Designing a nanobody against hydroxymethylpyrimidine kinase/phosphomethylpyrimidine kinase

The surface this nanobody covers is mostly loops, with a few helical residues, and mixes charged, polar and hydrophobic side chains. It belongs to the bacterial bifunctional hydroxymethylpyrimidine kinase/phosphomethylpyrimidine kinase. Every structure and binding outcome here comes from computation, not experiment.

Target sequence: MRGPPVALTVAGSDSGGGAGVQADLKTFAAFGVFGTSVLTALTAQNTTGVSGVHVVPPSFVVQQAEAVLEDLPVGAVKTGMLATADIVAAVAGLAEGGRLPNLVVDPVMVSSTGDRLLDAGAVGRYLTGLFPHSRVITPNLREAQVLLGRELWTLDDVRAAAEDLFDTGPEVVVVKGGHPTADCPDEAVDVWFDGSELHELRAPRLLTTNDHGTGCTFASAVAARLAHGDDVPGALAAAKAYVARAMAASSGWRLGRGHGPLDHSC

Starting nanobody: QVQLVESGGGLVQAGGSLRLSCAASGFTSDFAAMAWFRRAPGKEREFVAAINLETGATFYTDSVKGRFTISRDHAKNTVSLQMNSLRPEDTAVYYCATRLRQTGQIYWGQGTRVTVSA

The predicted pose of the binder on its target:
Amino acid sequence: MRGPPVALTVAGSDSGGGAGVQADLKTFAAFGVFGTSVLTALTAQNTTGVSGVHVVPPSFVVQQAEAVLEDLPVGAVKTGMLATADIVAAVAGLAEGGRLPNLVVDPVMVSSTGDRLLDAGAVGRYLTGLFPHSRVITPNLREAQVLLGRELWTLDDVRAAAEDLFDTGPEVVVVKGGHPTADCPDEAVDVWFDGSELHELRAPRLLTTNDHGTGCTFASAVAARLAHGDDVPGALAAAKAYVARAMAASSGWRLGRGHGPLDHSC
Amino acid sequence: QVQLVESGGGLVQAGGSLRLSCAASGFTSDFAAMAWFRRAPGKEREFVAAINLETGATFYTDSVKGRFTISRDHAKNTVSLQMNSLRPEDTAVYYCATRLRQTGQIYWGQGTRVTVSA
Repeated sequence: MRGPPVALTVAGSDSGGGAGVQADLKTFAAFGVFGTSVLTALTAQNTTGVSGVHVVPPSFVVQQAEAVLEDLPVGAVKTGMLATADIVAAVAGLAEGGRLPNLVVDPVMVSSTGDRLLDAGAVGRYLTGLFPHSRVITPNLREAQVLLGRELWTLDDVRAAAEDLFDTGPEVVVVKGGHPTADCPDEAVDVWFDGSELHELRAPRLLTTNDHGTGCTFASAVAARLAHGDDVPGALAAAKAYVARAMAASSGWRLGRGHGPLDHSC
Repeated sequence: QVQLVESGGGLVQAGGSLRLSCAASGFTSDFAAMAWFRRAPGKEREFVAAINLETGATFYTDSVKGRFTISRDHAKNTVSLQMNSLRPEDTAVYYCATRLRQTGQIYWGQGTRVTVSA
């Protein structure tokens, strides 16, 4: 007899509780997954912004990961904010060693307040180090543009970008908000590429500013479903639906003065 | 919420010029880029020009390169499209667009009509 599925998040701490490992662990719990975490950085953060960041040394990121992996049967891993190129490289080393099963990479590059977190050295570490060992990557349009060094204004641009990102090794490339010219005001449209076709993920578009943590929640929900043994298309659909439900449930909340969080008790 | 208001459209003869403006409000510090798209009668909306707000880099579709110039006024949160040497095939509804910094999501204005007569 074995316990629940186990998932690991490797990400930063959001002291405001709406994103980061906090959102990831709440998401794992909502899916009946036992969540574990590796902290890459501590942010002094609330709904209006980030006032400070303490980066964890790369050797201690690895030490946390080894403590979890030695003792717990991790079935899926999600990465979020990795803070520095050196931490990206350290995580890529674990992945190269086969230590990170069902790896879902959310290549976070901009803080919740819009601060740039990624330099050119970190881009290369994602492309050549981490993505080759990933099962799913989940960039948004901005992140896809940064990763590839080009603007993505049309669906044809996004298709070409997804193909180039797929060629780095992931089984599936998700581009969040990746239908840039979609004339569907009532729907939020993401795309994903499986190596042959570009597919769509749709959910109702919600008019709310309580959207803090949606990226983190999507990626950790994918990891949670992979930990349960779902295939990738099923995991993506479940994650999209969950984010929509959690955001709808929190849409009326007045929690903080900025972008409020999702409701993981939905 | 993001609001984009276009102005400057109208009727012009082939070879003429027009200048479109777009005023932006709502979460403007979150913008990564501003752009112009157009929709000709019976056609899909297509990209025309963009300006990256961090770098100032500009991008143009091939059919307008050398004739159209996109520019930004930082103080007013406005972007303009100077359209020179206009052709009848430039006839379209022109839409201002912005791209959010964090997500790359695009928001659209309501559009302004440009008609280029032969």

Numbering runs sequentially along each chain, without an antibody scheme. Each step mutates the working design, meaning the best nanobody so far.

Step 1. Problem: In CDR3, binder Gln102 hydrogen-bonds to the backbone of target Ser111 and Ser112, and through its own backbone to Asn140. What does Q102F do? Solution: It is expected to enhance affinity greatly and enters the working design. Phe102 rests on target Thr113 and Gly114, its backbone bonding to His179. The nanobody shifts, bringing its Phe37 and Ile106 against target Ala182 while giving up salt bridges to Glu151 and Asp183. The gain may owe as much to this repositioning as to the ring itself.

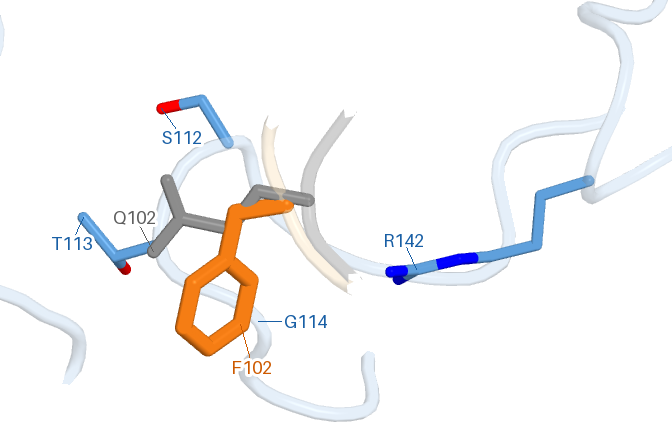
Q102F near target Thr113 and Gly114, with the old binder laid onto the new pose, the old side chain gray, the new one orange and target residues blue. The close-ups each come from a single predicted structure, whose polar contacts are dashed; some don't hold up in repeat predictions, and the text doesn't count them.

Step 2. Problem: Binder Phe59, in CDR2, lies against target Arg150 and Glu151. How does F59K fare? Solution: The variant is far less likely to bind, by the model. Lys59 forms a salt bridge with target Asp157, but the ring's packing goes, as does the bond from binder Phe102 to target His179. Here the charge pair apparently cannot repay those losses.

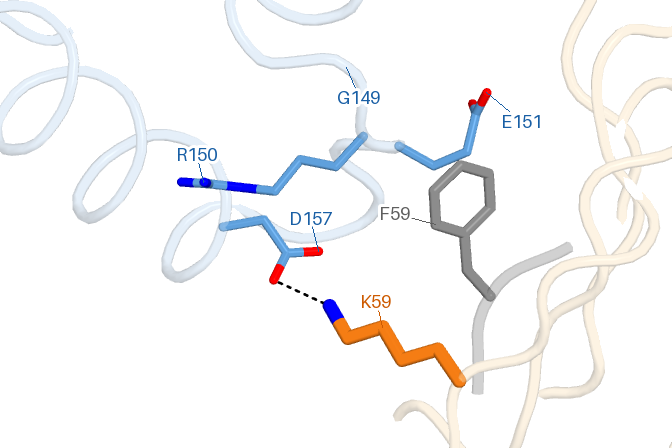
F59K with target Arg150, Glu151 and Asp157.

Step 3. Problem: Binder Ala50 sits against target Trp153, binder Ala97 grazes the same ring, and binder Phe59 covers target Arg150 and Glu151. What follows from A50I/F59V/A97Y? Solution: A large reduction in affinity is expected. No reliable binding position emerges. Crowding around target Trp153 is plausible, but no single mutation can be blamed.

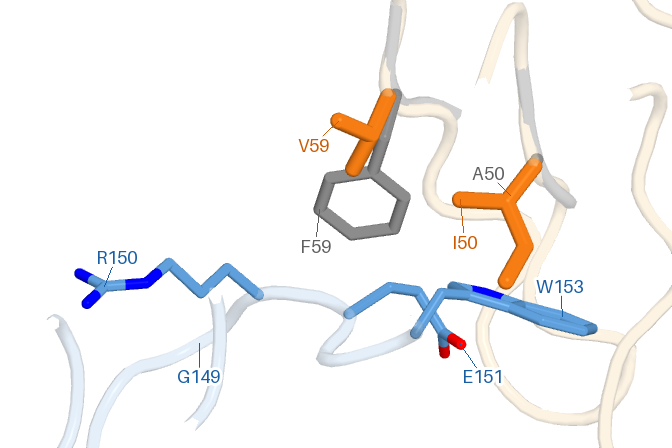
F59V and A50I laid onto the earlier design's pose, near target Arg150, Glu151 and Trp153.

Step 4. Problem: Binder Arg99, in CDR3, lies on target Trp153 and hydrogen-bonds to Gln145 and the backbone of Leu152 and Pro180. What is the effect of R99Q? Solution: By the model, binding becomes much less likely. The complex cannot be placed with confidence, perhaps because shorter, neutral glutamine is a poorer partner for this cluster of oxygen atoms.

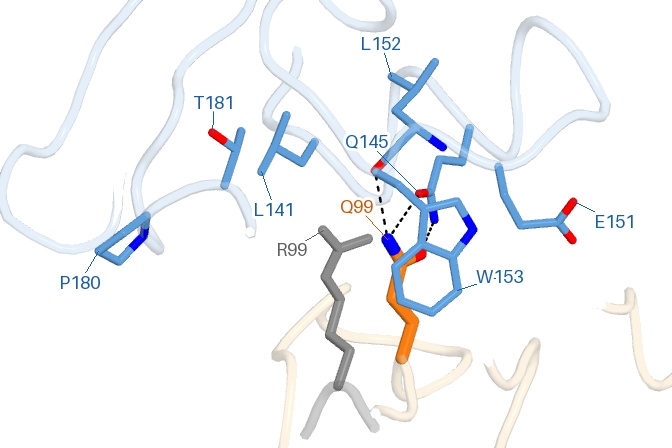
R99Q among target Gln145, Leu152, Trp153 and Pro180.

Step 5. Problem: Binder Asn52 hydrogen-bonds to target Glu151, binder Phe102 meets target Thr113, Gly114 and His179, and binder Thr103 brushes target His179 and Pro180. What happens with N52K/F102S/T103Y? Solution: The set is expected to reduce affinity sharply. The modelled arrangement is too uncertain to show contacts, and the mutations' effects cannot be separated.

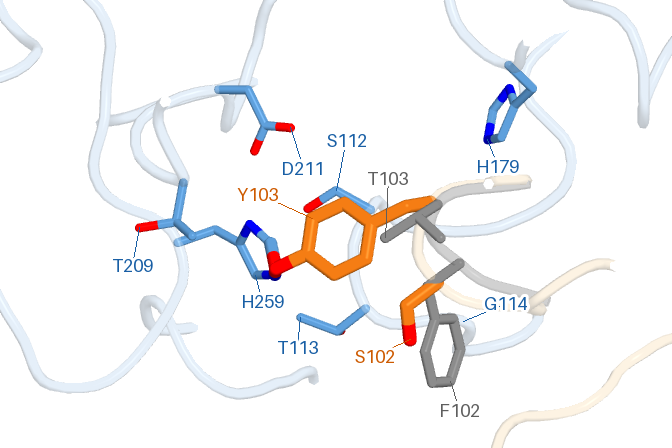
T103Y and F102S near target Thr113, Gly114 and His179.

Step 6. Problem: Binder Phe59 covers target Arg150 and Glu151, binder Phe102 meets target Thr113, Gly114 and His179, and binder Gly104 just reaches target His179 and Pro180. What comes of F59K/F102Q/G104W? Solution: This variant is more likely to bind, by the model, and becomes the working design. Trp104 spreads over target Leu141, Arg142, Gln145 and His179. Lys59 pairs with target Asp157, lies along Glu151 and bonds to its backbone, while binder Gln102 touches target Thr113. Since F59K alone fares poorly, the broad new ring against the helix is a plausible source of the gain, though this step does not isolate it.

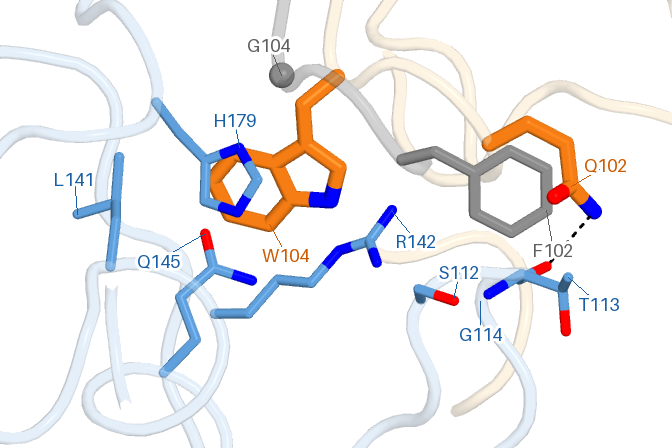
F102Q and G104W with target Thr113, Leu141, Arg142, Gln145 and His179.

Step 7. Problem: Binder Arg99 now bonds to target Gln145 and the Leu152 backbone while resting on Trp153. How does R99S compare? Solution: Expected affinity falls steeply. The model finds no dependable placement. Serine is probably too short to span those partners or cover the ring.

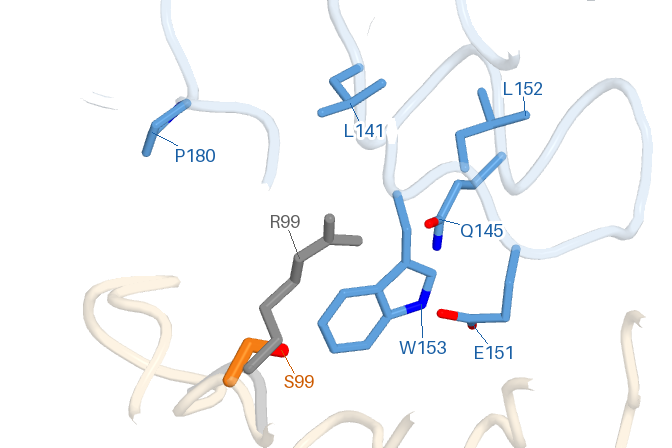
R99S laid onto the earlier design's pose, beside target Gln145, Leu152 and Trp153.

Step 8. Problem: Binder Trp104, in CDR3, covers target Leu141, Arg142, Gln145 and His179. What does W104K bring? Solution: It makes the nanobody far less likely to bind, by the model. No trustworthy complex results. Lysine lacks the flat face of tryptophan, and its charge may be unwelcome beside target Arg142.

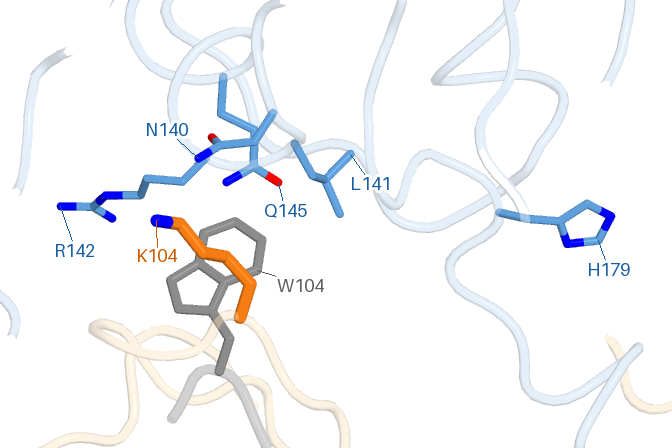
W104K near target Leu141, Arg142, Gln145 and His179.

Step 9. Problem: With binder Trp104 on that same patch, what does W104S do? Solution: It is expected to reduce affinity greatly. Ser104 touches only target His179, and other contacts lapse, including the bond from binder Arg99 to target Gln145. Serine adds no charge, so the loss suggests that the large ring itself matters, supporting its proposed role in step 6.

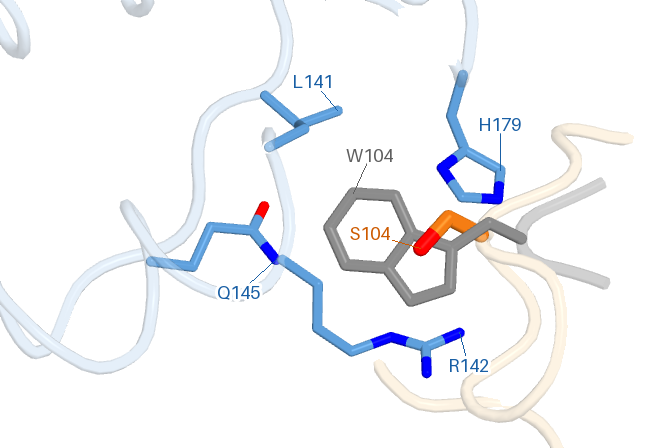
W104S with target Leu141, Arg142, Gln145 and His179.

Step 10. Problem: Binder Asn52, in CDR2, nestles against target Glu151 and hydrogen-bonds to it. How does N52R fare? Solution: Binding is much less likely, by the model. Arg52 makes a salt bridge with target Glu151, while binder Ile106 loses touch with target Trp153. A long, flexible side chain may fit here less well than a compact amide, despite the complementary charge.

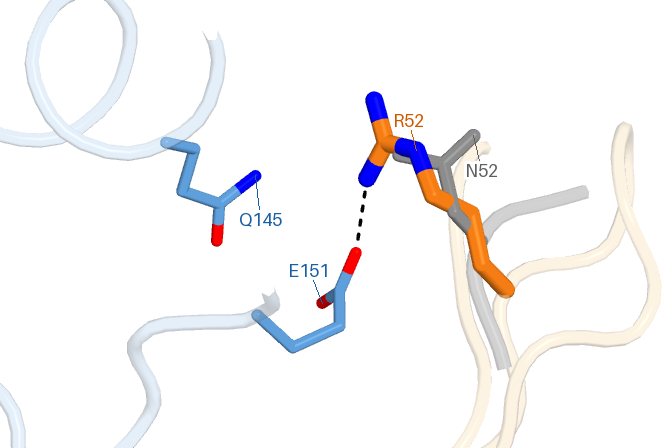
N52R beside target Gln145 and Glu151.

Step 11. Problem: Binder Ala35, in CDR1, touches target Trp153. What results from A35V? Solution: The mutation is expected to reduce affinity by a wide margin. Val35 still meets the ring, but binder Phe37 no longer does, and binder Asn52 and Lys59 lose some contact with target Glu151. The branched side chain probably keeps the target's tryptophan from seating fully.

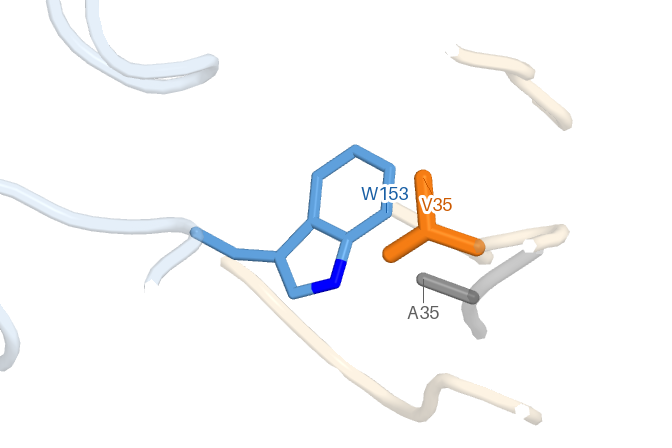
A35V next to target Trp153.

Step 12. Problem: Binder Ala57, in CDR2, has no consistent contact with the target. What does A57I change? Solution: It is expected to enhance affinity and joins the working design. Ile57 brushes target Gly149, Arg150 and Glu151, and binder Ile106 regains contact with target Thr181. Extra nonpolar surface at the rim may help, although such light contacts do not fully explain the gain.

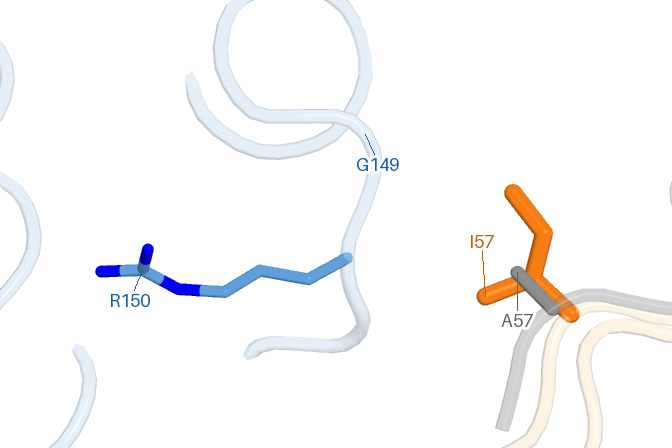
A57I near target Gly149 and Arg150.

Step 13. Problem: Binder Ala50, in CDR2, sits against target Glu151 and Trp153. What is the effect of A50H? Solution: The variant is far less likely to bind, by the model. His50 keeps both partners and binder Arg99 gains a salt bridge to target Glu151. However, binder Phe47 leaves target Trp153 and binder Lys59 leaves target Glu151, suggesting that the added ring displaces its neighbours' contacts.

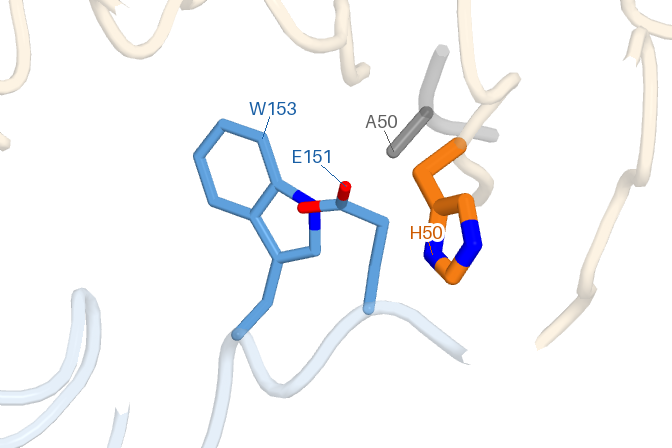
A50H with target Glu151 and Trp153.

Step 14. Problem: Starting from binder Ala50 against target Glu151 and Trp153, what about A50Y? Solution: A large drop in affinity is expected. Tyr50 touches both and bonds to the backbone of target Glu151, yet binder Phe47 and Lys59 lose the same contacts as with histidine. Lys59 also ends up near the like charge of target Arg150. Bulk again seems to cost more than a new bond returns.

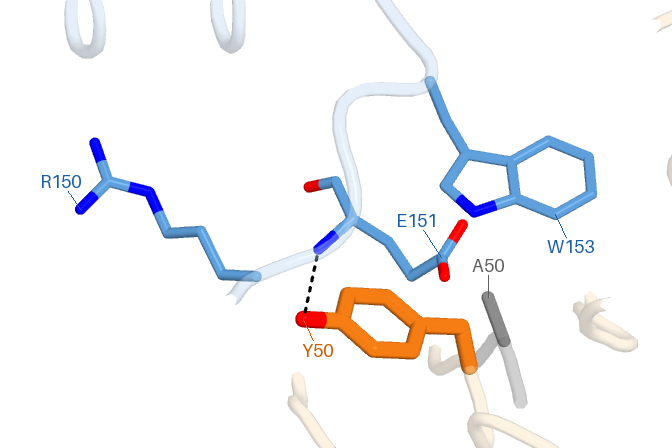
A50Y with target Arg150, Glu151 and Trp153.

Step 15. Problem: Binder Arg99 still engages target Gln145, Leu152 and Trp153. How does R99Q behave in the present working design? Solution: It is expected to reduce affinity strongly. This time Gln99 keeps those contacts, but the nanobody shifts. Some new packing appears, while binder Ala50 loses target Glu151 and binder Lys59 loses its bond to that residue's backbone. The shorter side chain may reach its partners only by pulling the interface out of register.

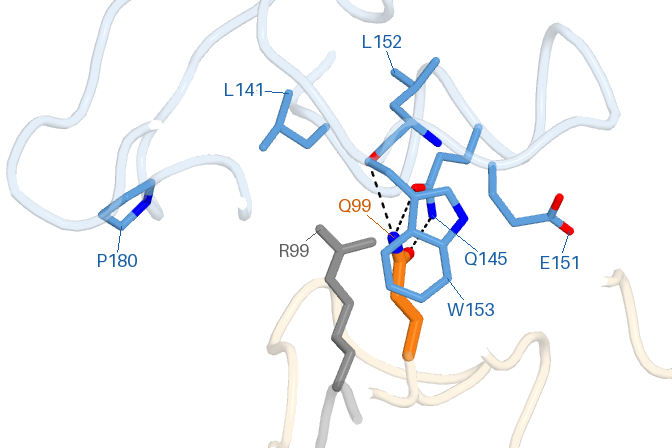
R99Q among target Gln145, Glu151, Leu152 and Trp153.

Step 16. Problem: Binder Gln102 lightly touches target Thr113 and Arg142. What does Q102A do? Solution: Expected affinity is essentially unchanged, and the working design keeps glutamine. Ala102 skims target Ser112, Thr113 and Arg142. With binder Trp104 present, this side chain seems to contribute little.

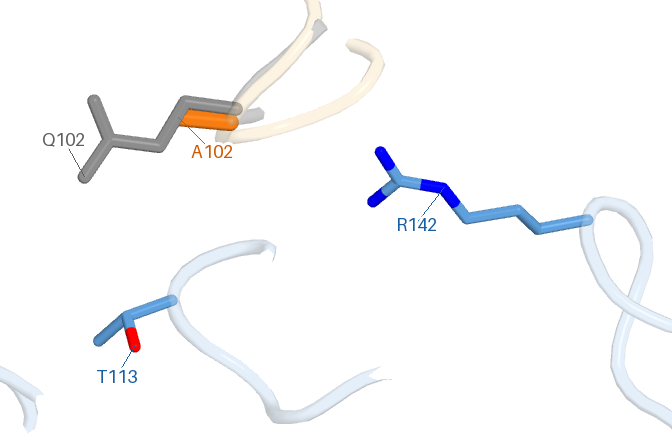
Q102A near target Thr113 and Arg142.

The best design overall comes from step 12 and differs from the start by A57I/F59K/G104W, position 102 having returned to glutamine. It is far more likely to bind than the starting nanobody, by the model, and its interface is predicted with confidence.

Final nanobody: QVQLVESGGGLVQAGGSLRLSCAASGFTSDFAAMAWFRRAPGKEREFVAAINLETGITKYTDSVKGRFTISRDHAKNTVSLQMNSLRPEDTAVYYCATRLRQTWQIYWGQGTRVTVSA

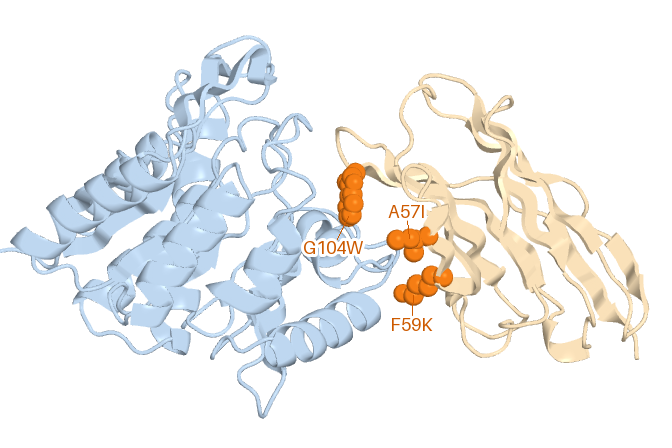
The whole final complex, with the target pale blue, the binder pale orange and the side chains that differ from the start as orange spheres.

The predictions favor a binder that cradles target Trp153. Small side chains at binder positions 35 and 50 appear to leave room for that ring, while binder Phe37, Phe47 and Ile106 enclose it. Position 99 does best as arginine, which lies on the ring and reaches target Gln145 and the Leu152 backbone. Position 104 does best as tryptophan, whose broad face covers target Leu141, Arg142, Gln145 and His179.

Around target Glu151, the predictions favor compact, polar asparagine at binder position 52 and isoleucine at 57. Binder Lys59 pairs with target Asp157, but it appears in an improvement only alongside other mutations. In the final setting, position 102 accepts glutamine or alanine.

The changes to avoid are added bulk at 35 or 50, arginine at 52, a shorter side chain at 99 and loss of the ring at 104. On this surface, a new salt bridge or hydrogen bond often fails to improve predicted affinity when existing packing is lost along the way.